Nanobody design against Immunity protein 8

The nanobody covers a surface of Immunity protein 8, from Bacteroidota, where several strands lie between a loop bearing proline and glutamate and a loop bearing tyrosine. Every complex described here is a model, so contacts and binding outcomes alike are predictions rather than measurements.

Target sequence: MEDLIERVWEHSQNNPEGFTLNLETLRPVKFGISVAYFETQNSHDKESLEKVISHALRHEKIVGGWLNYGNGKFYFDSVRIFKNSELEEAIEFAKDNEQLKIYDLTNLKEINIAKG

Starting nanobody sequence: QVQLVETGGGLVQPGGSLRLSCTASGFTDGDYMDNWVRQAPGKGLEWLSGIITGIGKPYYADSVKGRFTISRDNAKNTLYLQMNSLQPDDTAVYFCARSSQTGYGPRFDYWGQGTQVTVSS

Folding the sequences together gives this model.
């Protein structure tokens, strides 16, 4: 656990442009649609990163990270990856997890979730 | 209409220095990250450095730490890249790019036209 926390933390310092990381391989996830779980929101320190990693290990074993330009803090999420052919499923999962946006890793773009 | 315009490219000898500029216009107020990205001949894009416009916090790729310095003049809405100790491997088209927010991966919403930097004896 401690080694994994430090590895993910160091990864965030070296990848301010954002990342999606497979915790088993420690390699970037390059394809699919990444959608965050509700339970890991607002995680930007090592204590909360531990909780994100624990959640991810019980689920998809994938952590996403993003830099908040407003405060300069790096945030971590437990994420689920959908195939690009599963866009509708990804949108429904995002709604169930109160996410307004999802990230298309394949095409390197953000998709806004429409209301209703 | 939003626009990013790079200047300052050119020919420089190995070990030399060059300063790139990028002027932004037409953007709404908000928090952005301004970035320098380069593309060497026949290669993919390489992110080099970024700076958050509001708080001025800089970030660097390991490959350029200690040699390149990113900065901004907020009054002129101008981004700079000071490049020192240049080597032939730094030869590339250098782009400025502006991001509105990161996602779980790289995202560059707006791009300049690029400026050529050539390092050769």
């Amino acid at each position: 656990m401690e080694d994994l926390i430090e590895r993910v933390w160091e990864h965030s310092q070296n990848n301010p442009e954002g990342f999606t990381l497979n915790l088993e391989t420690l390699r970037p996830v390059k394809f699919g649609i990444s959608v965050a779980y509700f339970e890991t929101q607002n995680s930007h320190d090592k204590e909360s990163l531990e909780k994100v990693i624990s959640h991810a290990l019980r689920h998809e074993k994938i952590v996403g990270g993003w830099l908040n330009y407003g405060n300069g803090k790096f945030y971590f999420d437990s994420v689920r990856i959908f195939k690009n052919s599963e866009l509708e499923e990804a949108i429904e999962f995002a709604k169930d997890n109160e996410q307004l946006k999802i990230y298309d890793l394949t095409n390197l773009k953000e998709i806004n979730i429409a209301k209703g | 209409q939003v626009q990013l315009v790079e200047t300052g490219g050119g020919l420089v000898q190995p070990g030399g220095s060059l300063r790139l500029s990028c002027t932004a216009s037409g953007f709404t107020d908000g928090d952005y990250m301004d970035n320098w990205v380069r593309q060497a001949p026949g290669k993919g894009l390489e992110w080099l450095s970024g700076i958050i416009t509001g708080i001025g916090k800089p970030y660097y790729a390991d490959s350029v730490k200690g040699r390149f310095t990113i900065s901004r003049d907020n009054a002129k809405n101008t981004l700079y890249l000071q490049m020192n100790s240049l080597q032939p491997d730094d030869t590339a088209v250098y782009f400025c790019a502006r991001s509105s927010q990161t996602g779980y991966g790289p995202r560059f919403d707006y791009w300049g036209q690029g400026t050529q930097v050539t390092v050769s004896s």

Residues are numbered sequentially along each chain, without an antibody scheme. At the start, binder M33, W47, I52 and Y59 cover a patch formed by target P16, L67 and Y69, while binder Y104 in CDR3 lies against the strands. All edits are in the binder, and each candidate is built from and compared with the template, the best design so far.

The first candidate combines M33L in CDR1 with G105P in CDR3 and is a better predicted binder, so it becomes the template. Leucine keeps target P16 and Y69 but trades L67 for E17. Proline, which has no backbone NH, gives up glycine's hydrogen bond to target Y103 and instead rests against Y103, L105 and L108. That nonpolar contact may outweigh the lost bond, though the two edits are not separated here.

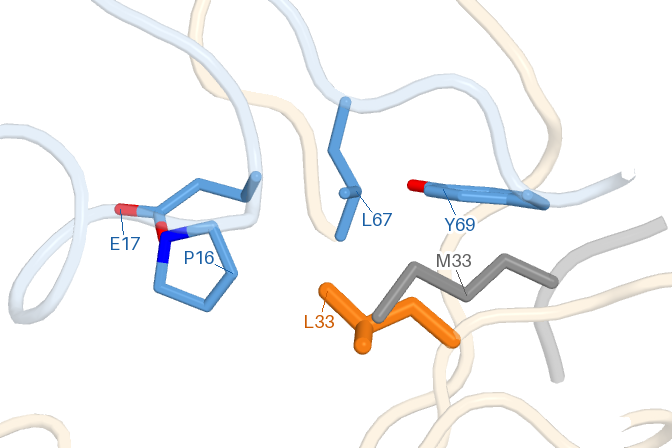
M33L beside target P16, E17, L67 and Y69, with the old side chain gray, the new one orange and target residues blue. Each close-up shows one of several predicted models, with close polar atoms joined by dashes; the text follows the consensus of the predictions, so the two can differ.

With P106R in CDR3, the modelled interaction gets weaker. Proline sits against target E17, whereas arginine only grazes E17 and L108 and forms no salt bridge. Binder Y104 also loses its backbone pairing with target F19, suggesting that the proline helps hold the loop in shape.

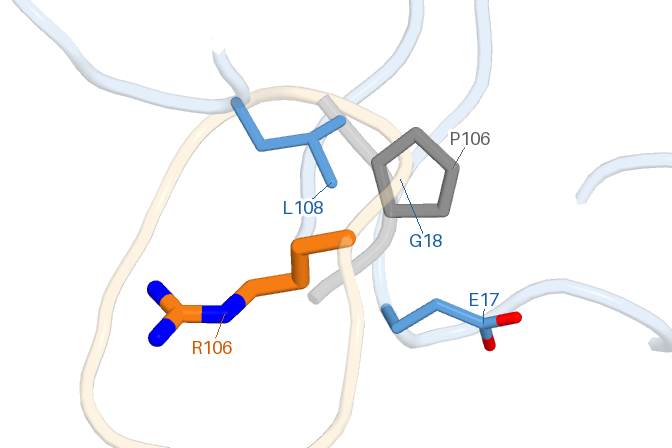
P106R with target E17, G18 and L108.

Pairing D31K in CDR1 with R107Y in CDR3 is expected to hurt badly. In the template, binder D31 contacts target Y69 and binder R107 lies against target L108. The candidate cannot be placed reliably on the target, so contacts cannot show which change of charge or shape is responsible.

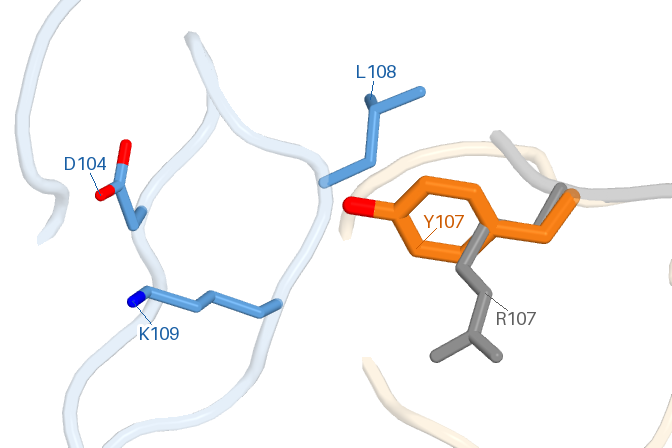
R107Y with target D104, L108 and K109.

Y59W in CDR2 gives a poorer predicted binder. Tryptophan retains tyrosine's contacts with target P16 and L67 and reaches Q13 too, but binder D62 loses a backbone hydrogen bond to target N14. Accommodating the larger ring may shift the neighboring framework.

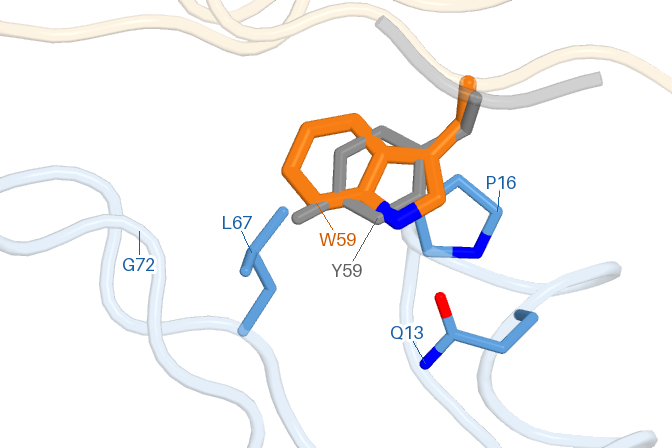
Y59W among target Q13, P16, L67 and G72.

When CDR3 takes Q101M and G103F, the modelled interaction gets much weaker. Binder Q101 normally hydrogen bonds to the backbone of target L67 and Y69, and the backbone of binder G103 bonds to target E110. Methionine cannot replace the amide's bonds, and phenylalanine may crowd the loop, but there is no trustworthy pose in which to check either idea.

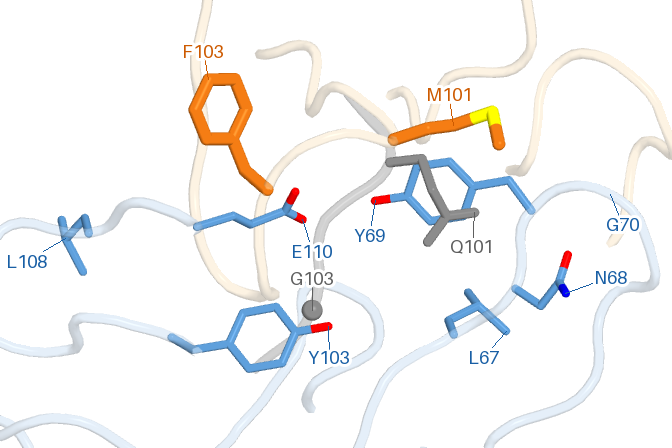
Q101M and G103F laid onto the template's pose, near target L67, Y69, Y103 and E110.

Y32R in CDR1 makes a far poorer predicted binder. The tyrosine only brushes target Y69, yet with arginine the nanobody's placement becomes uncertain. So light a contact does not explain the result; the ring may support the binder's own loops.

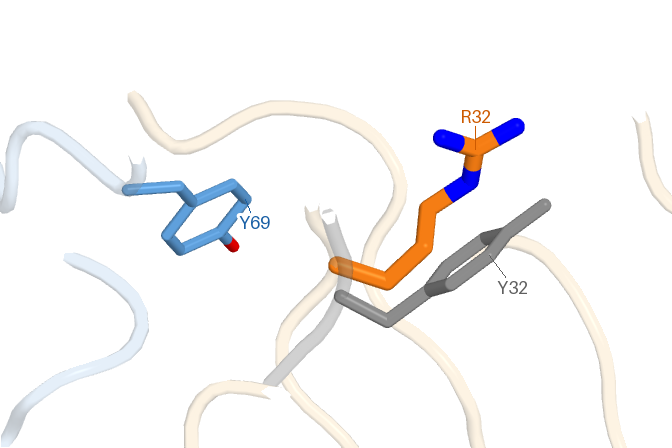
Y32R beside target Y69.

Together, P105A and F108Y in CDR3 are expected to help, and both enter the template. Alanine makes only light contact with target Y103, L105 and L108, where proline fits closely, and tyrosine keeps phenylalanine's contact with target E17. Binder T102 now meets target W66 and binder D62 gains a hydrogen bond to target N14, while binder Q101 trades its side-chain bonds for a backbone bond to target Y69. The loop seems to settle differently, though neither edit can be credited alone.

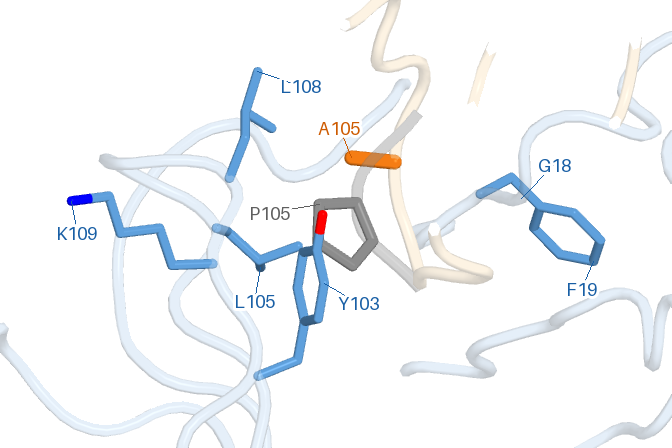
P105A with target G18, F19, Y103, L105 and L108.

The candidate carrying N35Y in CDR1 and Y104W in CDR3 is a much poorer predicted binder, with no dependable pose. In the template, binder N35 hydrogen bonds to target E17, and binder Y104 lies over target G64, G65 and W66 while bonding to D77. Both edits add bulk, and tryptophan lacks the hydroxyl suited to that aspartate, so either could spoil the fit.

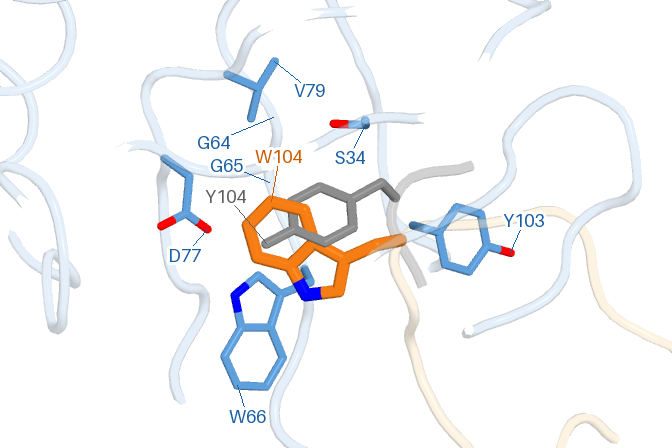
Y104W laid onto the template's pose, among target G64, G65, W66, D77 and Y103.

N35W with R107F also weakens the modelled interaction greatly. Tryptophan touches target E17 without asparagine's hydrogen bond. Phenylalanine lies against target Y103, L108 and K109, but the bonds from binder position 107 to target E17 and L108 disappear, and binder L33 loses its packing against target P16 and E17. Aromatic contact appears to be a poor exchange for these polar links.

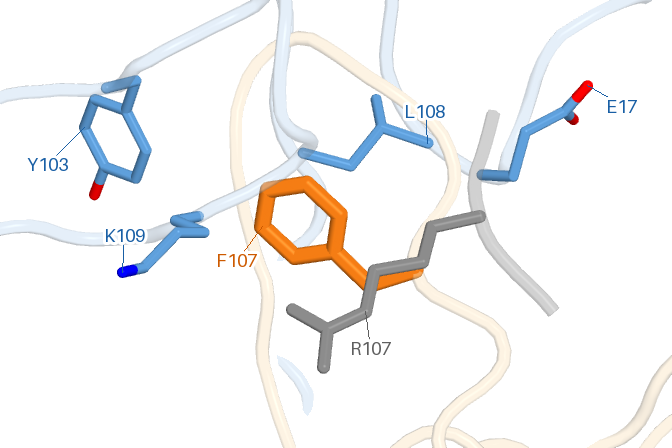
R107F with target E17, Y103, L108 and K109.

Introducing G103Q and Y108H into CDR3 is expected to hurt. Glutamine settles against target W66, which glycine only skims, but binder T102 loses both W66 and its bond to the target L67 backbone. Histidine fails to keep tyrosine's steady contact with target E17. Displacement of T102 and reduced cover of E17 are both plausible costs.

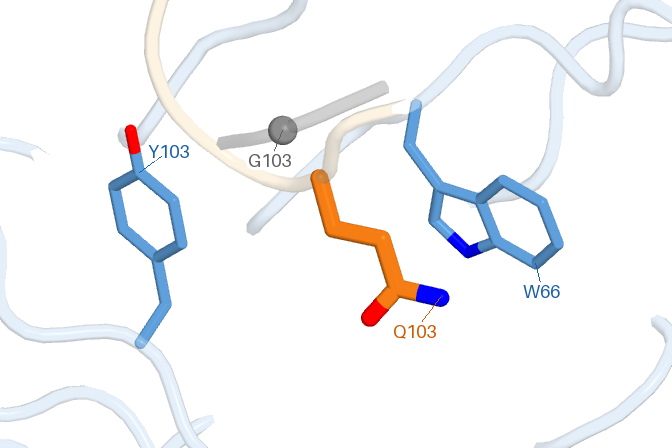
G103Q near target W66 and Y103.

L33M restores the original CDR1 residue, and the modelled interaction gets stronger, making this candidate the template. Methionine keeps target P16, E17 and Y69 and adds L67, probably because its unbranched chain reaches farther than leucine. Binder N35 also closes against target E17 as binder P106 eases away. This hints that G105P drove the first candidate's gain, although CDR3 has changed since.

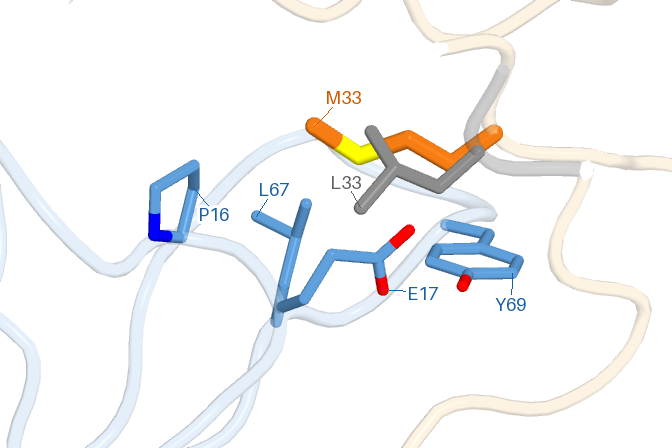
L33M among target P16, E17, L67 and Y69.

K57Q in CDR2 leaves predicted binding about the same, and the template keeps lysine. Lysine lies against target G72 and hydrogen bonds to its backbone, while glutamine hardly reaches it. That bond seems to contribute little.

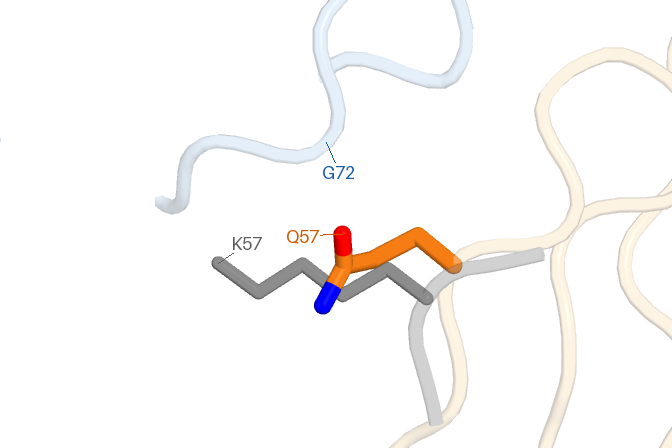
K57Q beside target G72.

Combining Y104S and A105V in CDR3 yields a far poorer predicted binder. Serine loses tyrosine's packing across the strands, its bond to target D77 and its backbone pairing with target F19 and T20. Valine gains closer contact with target Y103, L108 and K109, but binder M33 and N35 loosen from target E17. Loss of the ring is the likelier cause, though it is not isolated.

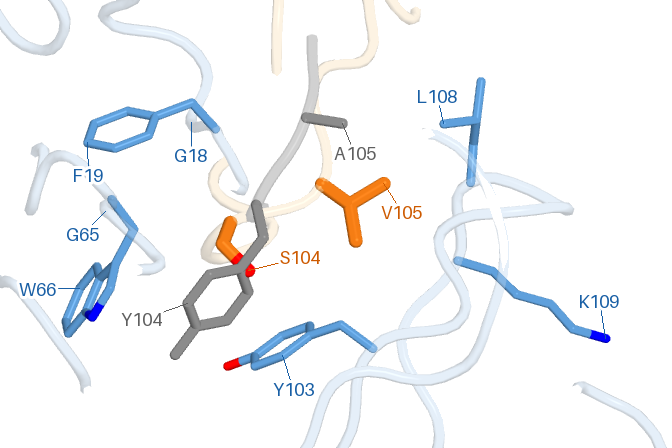
Y104S and A105V with target F19, G65, W66, Y103 and L108.

The CDR2 edits I52W and I55S are expected to hurt severely. Binder I52 ordinarily rests on target L67 and Y69, and binder I55 on target N71. Tryptophan might overfill one site and serine underfill the other, but the candidate's position is too uncertain to tell.

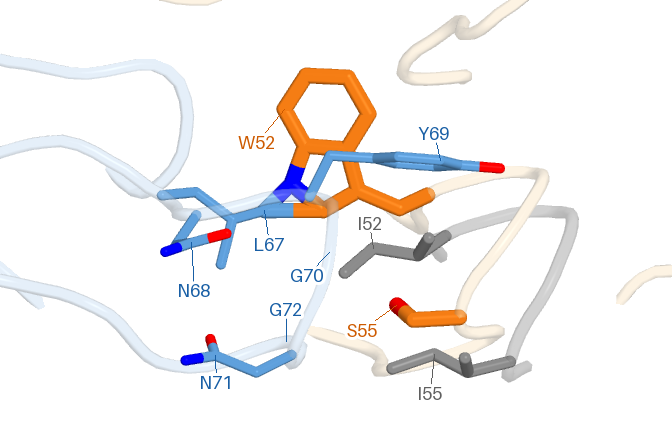
I52W and I55S along target L67 through G72.

With Y59L and Y108R, the modelled interaction becomes far weaker. Leucine scarcely reaches target P16 and L67 and cannot make tyrosine's hydrogen bond to the G72 backbone. Arginine forms a salt bridge with target E17, yet binder N35 loses its hold on that glutamate. The new charge pair apparently cannot offset the lost contacts, and may compete with some.

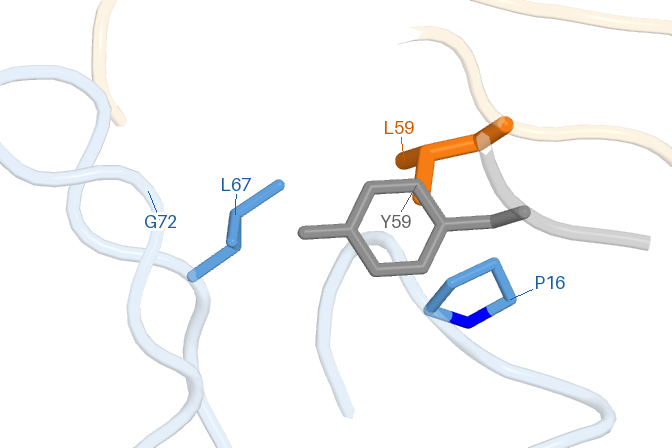
Y59L with target P16, L67 and G72.

D31T in CDR1 plus S99H in CDR3 produces a much poorer predicted binder. Threonine contacts target Y69 more closely than aspartate does, and histidine hydrogen bonds to Y69 in place of serine's bond to target E17. Binder M33 and N35 lose their E17 contacts as well, suggesting that extra contact with Y69 cannot replace the network around the glutamate.

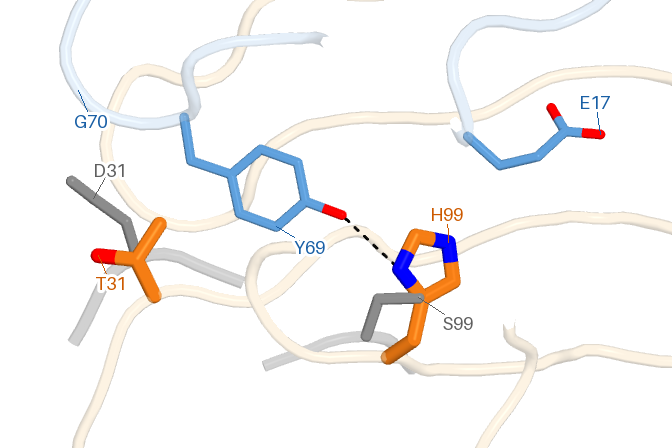
D31T and S99H near target E17, Y69 and G70.

Editing CDR3 with P106F and Y108H is expected to hurt greatly. Where proline makes only glancing contacts, phenylalanine pairs its backbone with target G18, and histidine here stays against target E17. Binder N35 loses its packing against E17, and binder Q101 its bond to target Y69. These modest shifts do not fully explain so large a drop; losing proline's rigidity may matter.

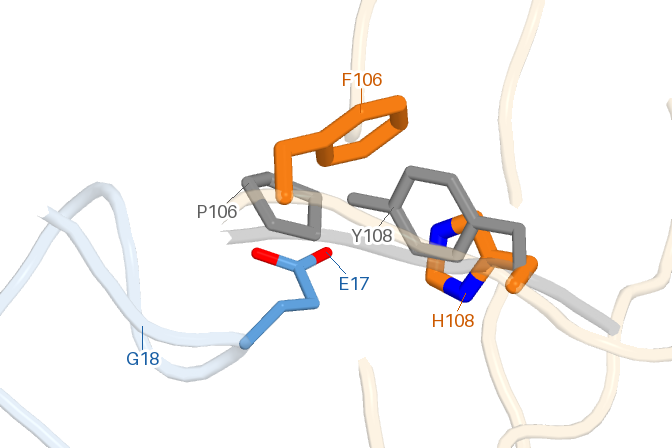
P106F and Y108H beside target E17 and G18.

The modelled effect of Q101V with A105I in CDR3 is a weaker interaction. Valine preserves the backbone bond to target Y69, and isoleucine presses against target Y103, L105 and L108, which alanine only brushes. The contacts offer no clear reason for the loss, though two beta-branched residues might strain the loop.

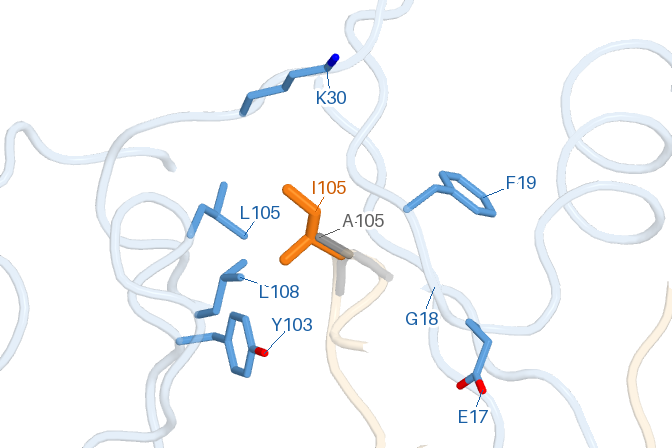
A105I with target F19, Y103, L105 and L108.

G103P and A105G, both in CDR3, make a far poorer predicted binder. Proline lies firmly against target W66, Y103 and E110 where glycine's contacts are light, and the new glycine no longer reaches target L105 or L108. Binder T102 loses target W66, as it does in the G103Q candidate, so a side chain at binder position 103 may compete for that surface.

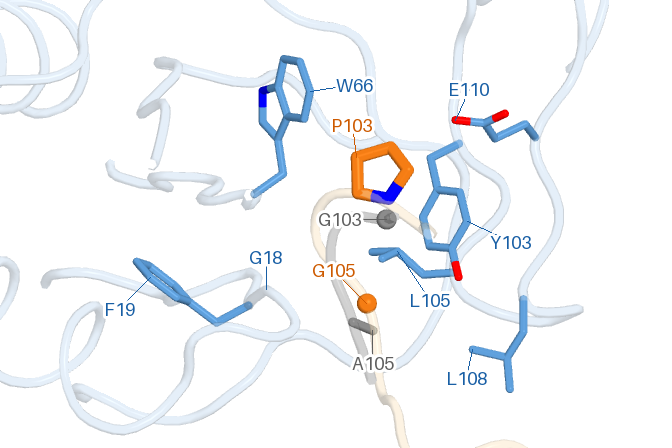
G103P and A105G among target W66, Y103, L105, L108 and E110.

The best design overall is the template established by L33M. It differs from the start only by G105A and F108Y, yet is a far better predicted binder, with a confidently modelled interface.

Final nanobody sequence: QVQLVETGGGLVQPGGSLRLSCTASGFTDGDYMDNWVRQAPGKGLEWLSGIITGIGKPYYADSVKGRFTISRDNAKNTLYLQMNSLQPDDTAVYFCARSSQTGYAPRYDYWGQGTQVTVSS

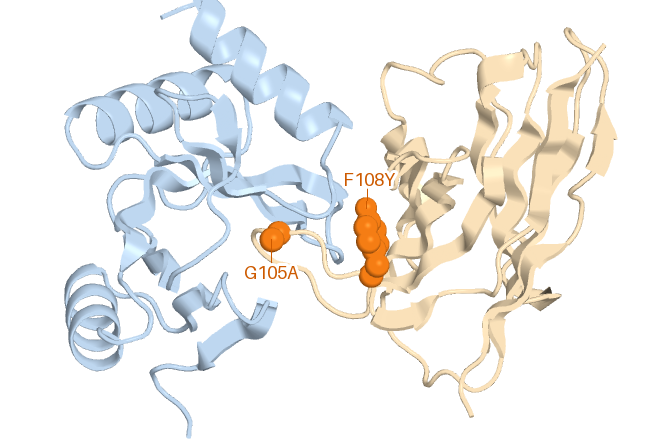
The whole final complex, with the target pale blue, the binder pale orange and side chains that differ from the start as orange spheres.

The predictions favor a tyrosine at binder position 104, covering target G64, G65 and W66, bonding to D77 and pairing its backbone with F19 and T20. Around target E17 they favor small hydrogen-bonding partners, binder N35 and S99, with an aromatic ring alongside, as in binder Y108. The patch of target P16, L67 and Y69 suits a flexible methionine at binder position 33 and tyrosine at 59, supported by binder W47 and I52. Within CDR3, the preferred combination is glycine at 103, alanine at 105 and proline at 106, which leaves binder T102 against target W66.

The predictions argue against replacing binder Y32 or P106 with arginine, or enlarging Y59 to tryptophan, while binder position 57 tolerates glutamine. Paired edits also caution, less directly, against added bulk at binder positions 35, 52, 99 and 103 and aromatic rings at 107. Above all, they favor preserving the contacts around target E17 and the seat of binder Y104 over adding contacts elsewhere.